# A nanobody against a Planktomarina DUF6477 family protein

How do you cover a surface where water-shy side chains sit right beside charged ones? That is the problem posed by our target, a DUF6477 family protein from Planktomarina, or possibly one domain of it. The site is mostly helical, with leucines and alanines among several arginines. The structures and outcomes we will discuss all come from computation, and none has been measured.

Here is the target: MRHIELRLNTLKRPKLMLEAARNGLASYDPSRHLPGLLGGSLHRSKTGQLDCLLDIEETYNRLRKEKRAEYSPARHIRYLIAILAEYSSLKKT

And here is our starting nanobody: QVQLQESGGGLVQAGGSLRLSCAVSGISVSEANIYWYRQAPGKQRELVAIILSNGSTVYADSAKGRFTISRDNTKNTVYLQMDNLKPEDTAVYYCNADYDMIEYWGQGTQVTVSS

Co-folded model of the target and the binder:
């Protein structure tokens, strides 16, 4: 939990991306969205799922900074939404 | 079967305005997140504006105050109103729909802003 809080607190992303992610929380549904984001990692604990989402998001951020042709802002935003929503859900338990 | 078609691009003088349209078929624009991107020659494609399925809008800093994204659900079309255009806005503009974890792309429309 402390590890995840540290990863989130040090997360530096463009304002547009974070704003889109916050706005997307209202439409986020984990039963619909998590299977496509996590794949085989869906069976992990809630903390494990969140660590997985953070790892994948870090890969997208690297692709963005490297200006890679395969980088997709839409997919990157999907992961940011899921991270914010799942962290919020985990804190309530 | 999902198709996006941009239109409304062209040549305009600096300070002018254009309205781009993204006509969508095969899905409802109200169920997708719609993105406008642009790409100038030799540059990376960049995100300009977003309208989420819930109606929320988000803008890149370069677009804030000058560009407005909107949606007409009855025409199944998304618009990008671009005001106070500058030469640096010259690019091919693409719309993108993110629906049910799949991204769909239009072919793009050219916007050229002369000084």
């Amino acid at each position: 939990m402390r590890h995840i809080e540290l990863r989130l607190n040090t997360l530096k992303r463009p304002k547009l991306m974070l704003e889109a992610a916050r706005n997307g929380l209202a439409s986020y549904d984990p039963s619909r969205h998590l299977p496509g984001l996590l794949g085989g990692s869906l069976h992990r604990s809630k903390t494990g799922q969140l660590d997985c989402l953070l790892d994948i998001e870090e890969t997208y951020n690297r692709l963005r900074k490297e200006k890679r042709a395969e980088y997709s802002p839409a997919r990157h935003i999907r992961y940011l939404i899921a991270i914010l929503a799942e962290y919020s859900s985990l804190k309530k338990t | 079967q999902v198709q996006l078609q941009e239109s409304g691009g062209g040549l305009v003088q600096a300070g002018g305005s254009l309205r781009l349209s993204c006509a969508v078929s095969g899905i409802s624009v109200s169920e997708a997140n719609i993105y406008w991107y642009r790409q100038a020659p030799g540059k990376q494609r960049e995100l300009v504006a977003i309208i989420l399925s819930n109606g929320s809008t988000v803008y890149a800093d370069s677009a804030k105050g000058r560009f407005t994204i909107s949606r007409d659900n009855t025409k199944n079309t998304v618009y990008l109103q671009m005001d106070n255009l500058k030469p640096e806005d010259t690019a091919v503009y693409y719309c993108n729909a993110d629906y049910d974890m799949i991204e769909y792309w239009g072919q793009g429309t050219q916007v050229t802003v002369s000084s």

Numbering runs sequentially along each chain, not by an antibody scheme. We compare each variant with the reference, the best design up to that point.

## Tyr35→Arg

For Tyr35→Arg, the computation gives much weaker binding. The binder's Tyr35, in CDR1, rests against the target's Ala74, and with arginine the model finds no reliable way to dock. Presumably a flexible, positive side chain is a poor substitute for a ring on this nonpolar spot.

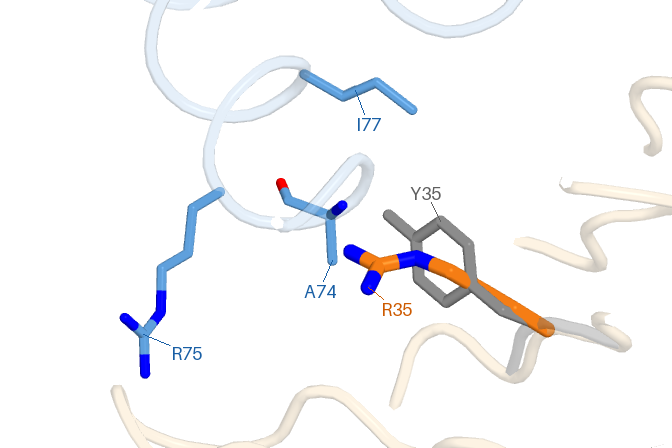
Tyr35→Arg overlaid on the reference pose near the target's Ala74, Arg75 and Ile77, with the old side chain gray, the new one orange and target residues blue. Only one of the repeated predictions is pictured each time, with dashes for its possible hydrogen bonds; the text follows the consensus of the predictions, so the two can differ.

## Val58→Ile/Tyr59→Pro

Grafting Val58→Ile/Tyr59→Pro onto the reference is predicted to loosen its grip greatly. In CDR2, Val58 lies against the target's Leu16, Glu19 and Ala20, while Tyr59 just grazes Leu16. The variant has no dependable pose. Proline can disrupt a strand, but this pair cannot tell us which edit is responsible.

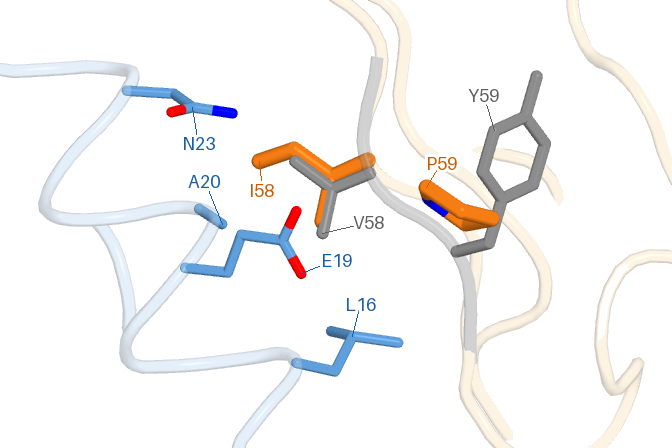
Val58→Ile/Tyr59→Pro overlaid on the reference pose, with the target's Leu16, Glu19, Ala20 and Asn23.

## Tyr59→Ala/Asp98→Lys

If we make Tyr59→Ala/Asp98→Lys, the binder is expected to bind far less strongly. Asp98, in CDR3, touches the target's Ala74 and forms a salt bridge with its Arg78. Lysine would put like charges together, which may explain why no convincing complex emerges, though the ring at 59 disappears too.

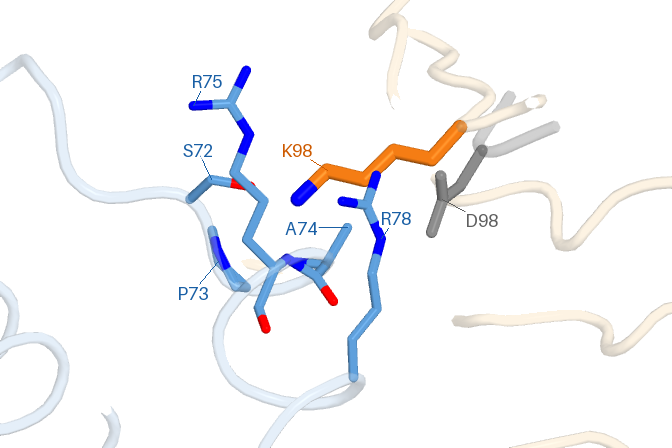
Asp98→Lys overlaid on the reference pose, with the target's Ser72, Pro73, Ala74, Arg75 and Arg78.

## Met101→Trp

Taken alone, the Met101→Trp variant is predicted to bind less tightly than the reference. Met101, in CDR3, nestles against the target's Gly36, Leu37 and Arg78, and its backbone hydrogen-bonds to Arg78. Tryptophan keeps that bond, gives up Gly36 and reaches Tyr28, His33 and Ile81. The wider reach does not pay, perhaps because a rigid ring fits less comfortably than a flexible chain.

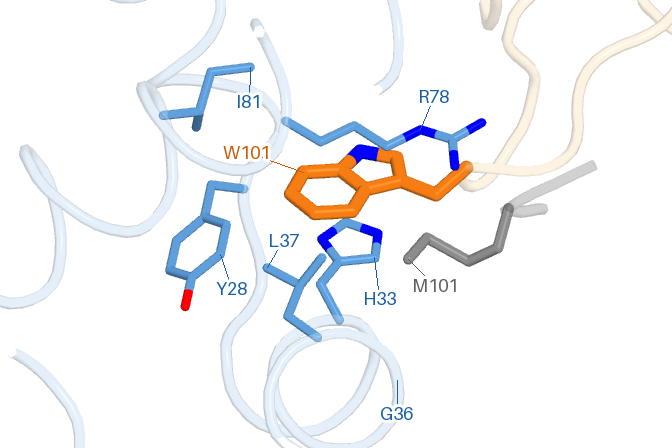
Met101→Trp among the target's Tyr28, His33, Gly36, Leu37, Arg78 and Ile81.

## Leu52→Met/Glu103→Gln

What Leu52→Met/Glu103→Gln produces, in the model, is much tighter binding, so this becomes our reference. In CDR2, methionine meets the target's Asn23 just as leucine does. In CDR3, Glu103 has a hydrogen bond to the target's Ser72 and a salt bridge to Arg75, whereas glutamine only brushes Ala74. The binder's Met101 also loses its backbone bond to Arg78. These contacts do not explain the gain.

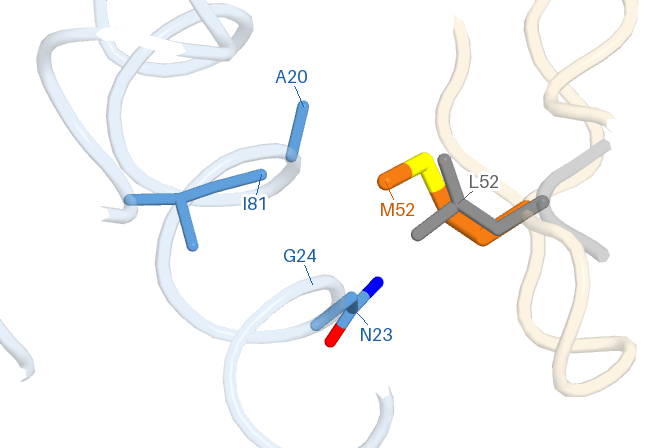
Leu52→Met beside the target's Ala20, Asn23, Gly24 and Ile81.

## Asn33→Asp

After Asn33→Asp, we expect a large loss in affinity. Asn33, in CDR1, only skims the target's Arg78, and aspartate makes a salt bridge there. Elsewhere, the hydrogen bond to the target's Ser27 passes from the binder's Ser53 to Asn54, and Gln103 gains one to Ser72. Why the loss? Possibly because the binder's Asp98 already pairs with Arg78, and another acid costs more to strip of water than it earns.

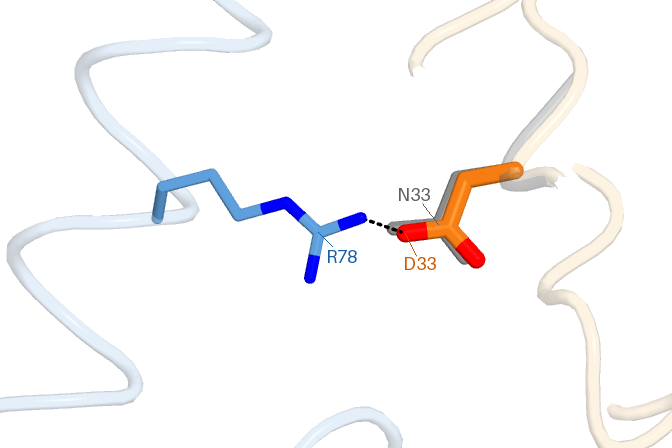
Asn33→Asp next to the target's Arg78.

## Asn33→Arg/Tyr35→Asn

Asn33→Arg/Tyr35→Asn is computed to weaken binding severely, and the model cannot place the variant with confidence. It brings positive charge toward the target's Arg78 and removes the ring that, in this reference, covers Ala74 and Ile77. Either could hurt.

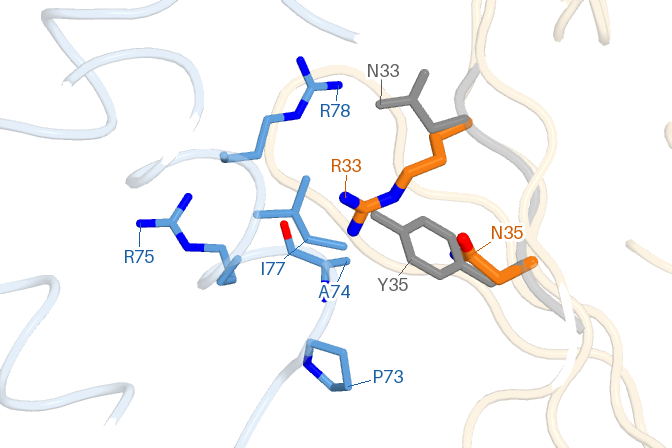
Asn33→Arg/Tyr35→Asn overlaid on the reference pose, with the target's Pro73, Ala74, Arg75, Ile77 and Arg78.

## Ile50→Leu/Asp98→Glu

Adding Ile50→Leu/Asp98→Glu is predicted to slacken the binder's hold drastically. Ile50, in CDR2, lightly touches the target's Leu16, Ala20 and Ile77, while Asp98 pairs with Arg78. Both edits preserve chemical character, yet no trustworthy pose survives. I infer that branching or length matters at one position at least.

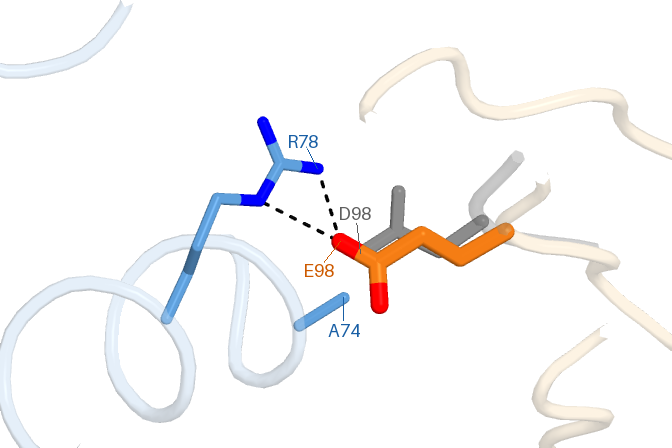
Asp98→Glu with the target's Ala74 and Arg78.

## Met101→Glu

With Met101→Glu, the model predicts that the binder will bind far less strongly. Here methionine lies against the target's His33, Leu37 and Arg78. Glutamate retains only the Arg78 contact and forms no salt bridge with it. We seem to be trading useful packing for an unpaired charge.

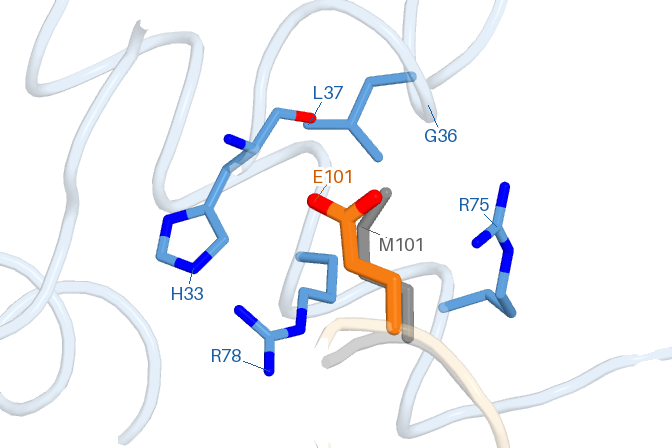
Met101→Glu among the target's His33, Gly36, Leu37, Arg75 and Arg78.

## Tyr35→Arg/Tyr59→Asp

The Tyr35→Arg/Tyr59→Asp variant is likely, by prediction, to bind much less tightly. The tyrosine over the target's Ala74 and Ile77 is gone, as is the one grazing Leu16, and the docking becomes uncertain. Arg35 alone has this effect on the starting design, so we learn little about Asp59.

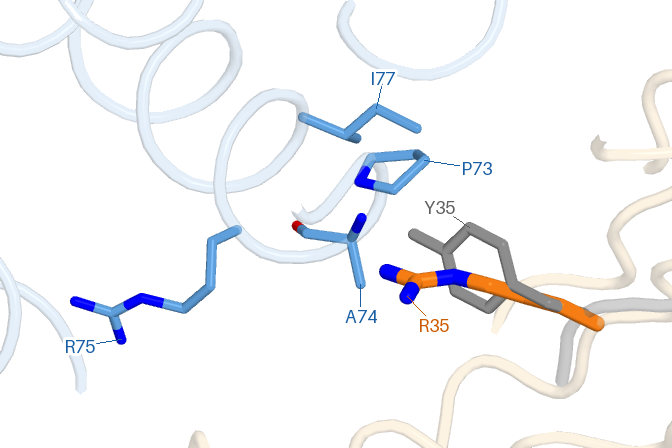
Tyr35→Arg overlaid on the reference pose, with the target's Pro73, Ala74, Arg75 and Ile77.

## Gln103→Glu

What Gln103→Glu yields is tighter predicted binding, and we carry it forward. Where glutamine only brushes the target's Ala74, glutamate settles against it and hydrogen-bonds to Ser72, plausibly because a carboxylate is the stronger acceptor.

Notice that this restores the starting residue. The new reference differs from the start only by Leu52→Met, so we can now credit the earlier gain to methionine.

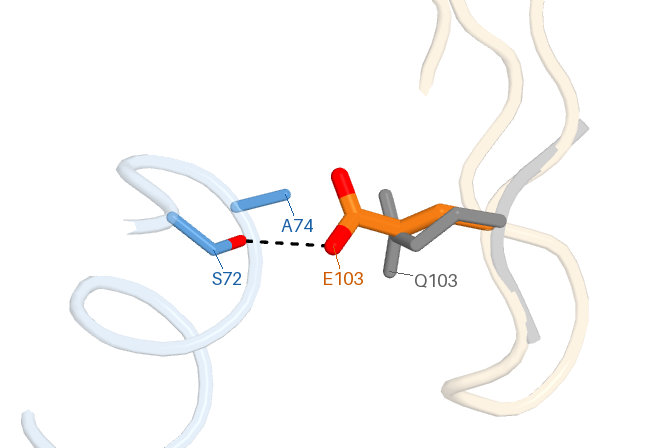
Gln103→Glu with the target's Ser72 and Ala74.

## Val58→Ile

After Val58→Ile, computed affinity stays about level, and we keep valine. Isoleucine meets the same target residues, Leu16, Glu19 and Ala20, while the binder's Ser56 gains a hydrogen bond to Asn23. There seems to be room for an extra carbon. That casts suspicion on proline in the earlier Val58→Ile/Tyr59→Pro pair, although the reference has since changed.

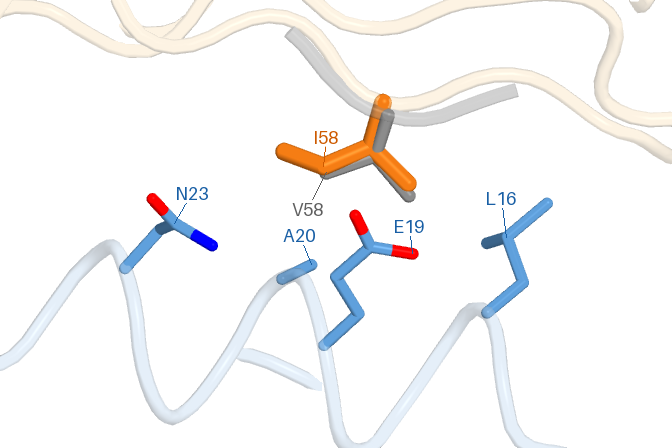
Val58→Ile against the target's Leu16, Glu19, Ala20 and Asn23.

## Tyr35→Trp/Ile50→Tyr

For Tyr35→Trp/Ile50→Tyr, we compute far weaker binding. The original side chains both approach the target's Ile77, with Tyr35 also on Ala74 and Ile50 near Leu16 and Ala20. Enlarging both may overfill that space, and the model settles on no credible arrangement. We cannot separate the two effects.

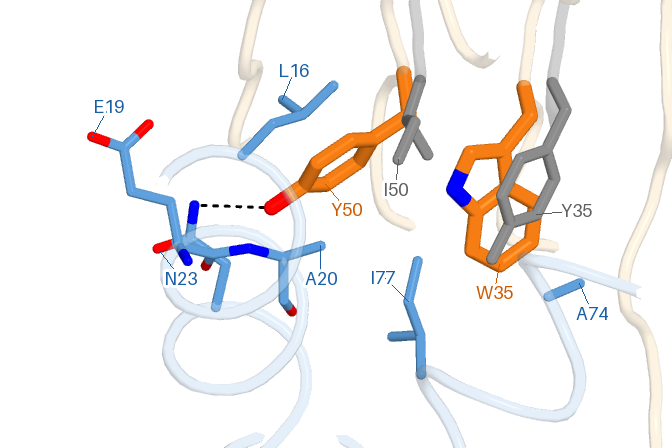
Tyr35→Trp/Ile50→Tyr with the target's Leu16, Glu19, Ala20, Asn23, Ala74 and Ile77.

## Met101→Ser

Putting Met101→Ser into the reference loosens its modelled grip. Methionine now contacts the target's His33, Gly36, Leu37 and Arg78, with a backbone hydrogen bond to Arg75. Serine keeps that bond but loses the packing, which suggests that the side chain itself contributes.

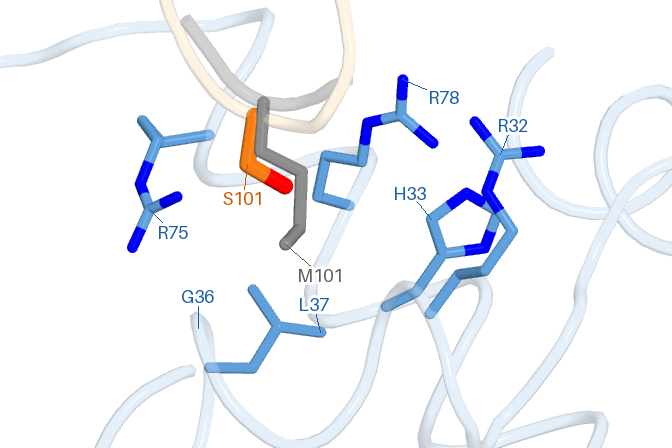
Met101→Ser among the target's Arg32, His33, Gly36, Leu37, Arg75 and Arg78.

## Ser53→Thr/Met101→Tyr

If we introduce Ser53→Thr/Met101→Tyr, the binder is predicted to bind less strongly. Threonine preserves the hydrogen bond from CDR2 to the target's Ser27. Tyrosine still meets His33, Leu37 and Arg78, but loses Gly36 and the backbone bond to Arg75. This echoes tryptophan at 101, though threonine may share the blame.

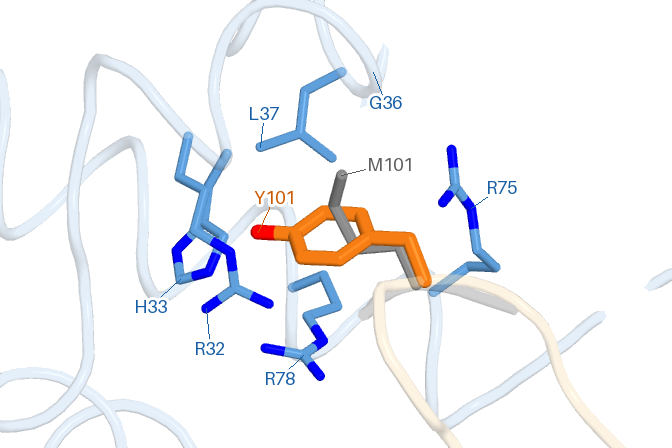
Met101→Tyr among the target's Arg32, His33, Gly36, Leu37, Arg75 and Arg78.

## Met52→Arg

On its own, Met52→Arg is expected to make binding much weaker than the reference's. Methionine leans on the target's Asn23, and with arginine no reliable complex is predicted. Both are long and flexible, so the charged, bulkier tip is the likely trouble. Given leucine's result too, the spot seems to prefer a slender, uncharged chain.

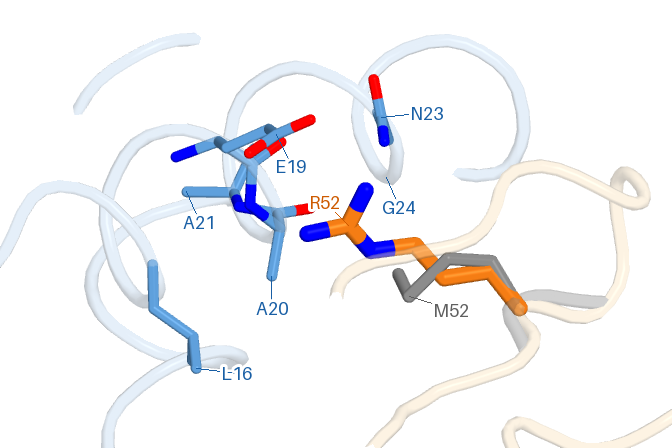
Met52→Arg overlaid on the reference pose, with the target's Leu16, Glu19, Ala20, Ala21, Asn23 and Gly24.

## What this target wants

The best design overall is the starting nanobody with Leu52→Met alone. It is predicted to bind far more tightly than the start, with a confidently modelled interface.

Here is its sequence: QVQLQESGGGLVQAGGSLRLSCAVSGISVSEANIYWYRQAPGKQRELVAIIMSNGSTVYADSAKGRFTISRDNTKNTVYLQMDNLKPEDTAVYYCNADYDMIEYWGQGTQVTVSS

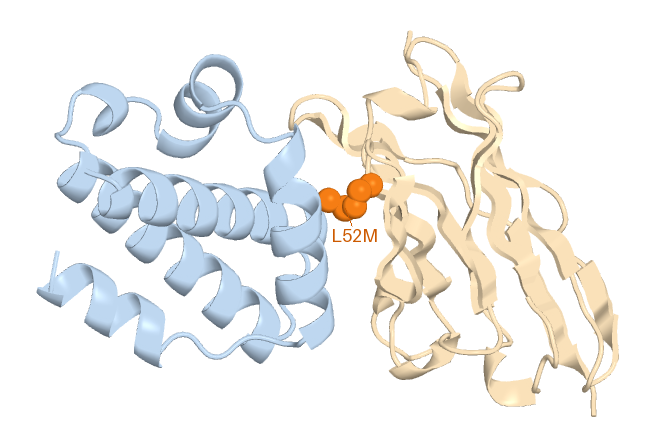
The whole final complex, with the target pale blue, the binder pale orange and the changed side chain, Met52, as orange spheres.

The predictions favor flexible, uncharged side chains at two binder positions: Met52 against the target's Asn23, and Met101 against His33, Gly36, Leu37 and Arg78. They favor keeping Tyr35 over the target's Ala74 and Ile77, and they accept valine or isoleucine at 58, against Leu16, Glu19 and Ala20.

For polar contacts, they favor the binder's Glu103 at the target's Ser72. They also support keeping Asp98 paired with Arg78, along with Ile50 and Tyr59, although these are changed only in paired edits. Other contacts are present but never tested individually: the binder's Asp100 with Arg32, Ser53 with Ser27, Asn54 and Ser56 with Asn23, and framework residues Tyr37, Gln44 and Leu47 with Pro73, Lys67 and Leu16, respectively.

What should you avoid? The predictions disfavor arginine at binder positions 35 and 52, acids at 33 and 101, and a large ring or a small polar side chain at 101. On this arginine-rich surface, they reward an acid only in the right place, and an extra salt bridge or a wider footprint is no guarantee of a better design.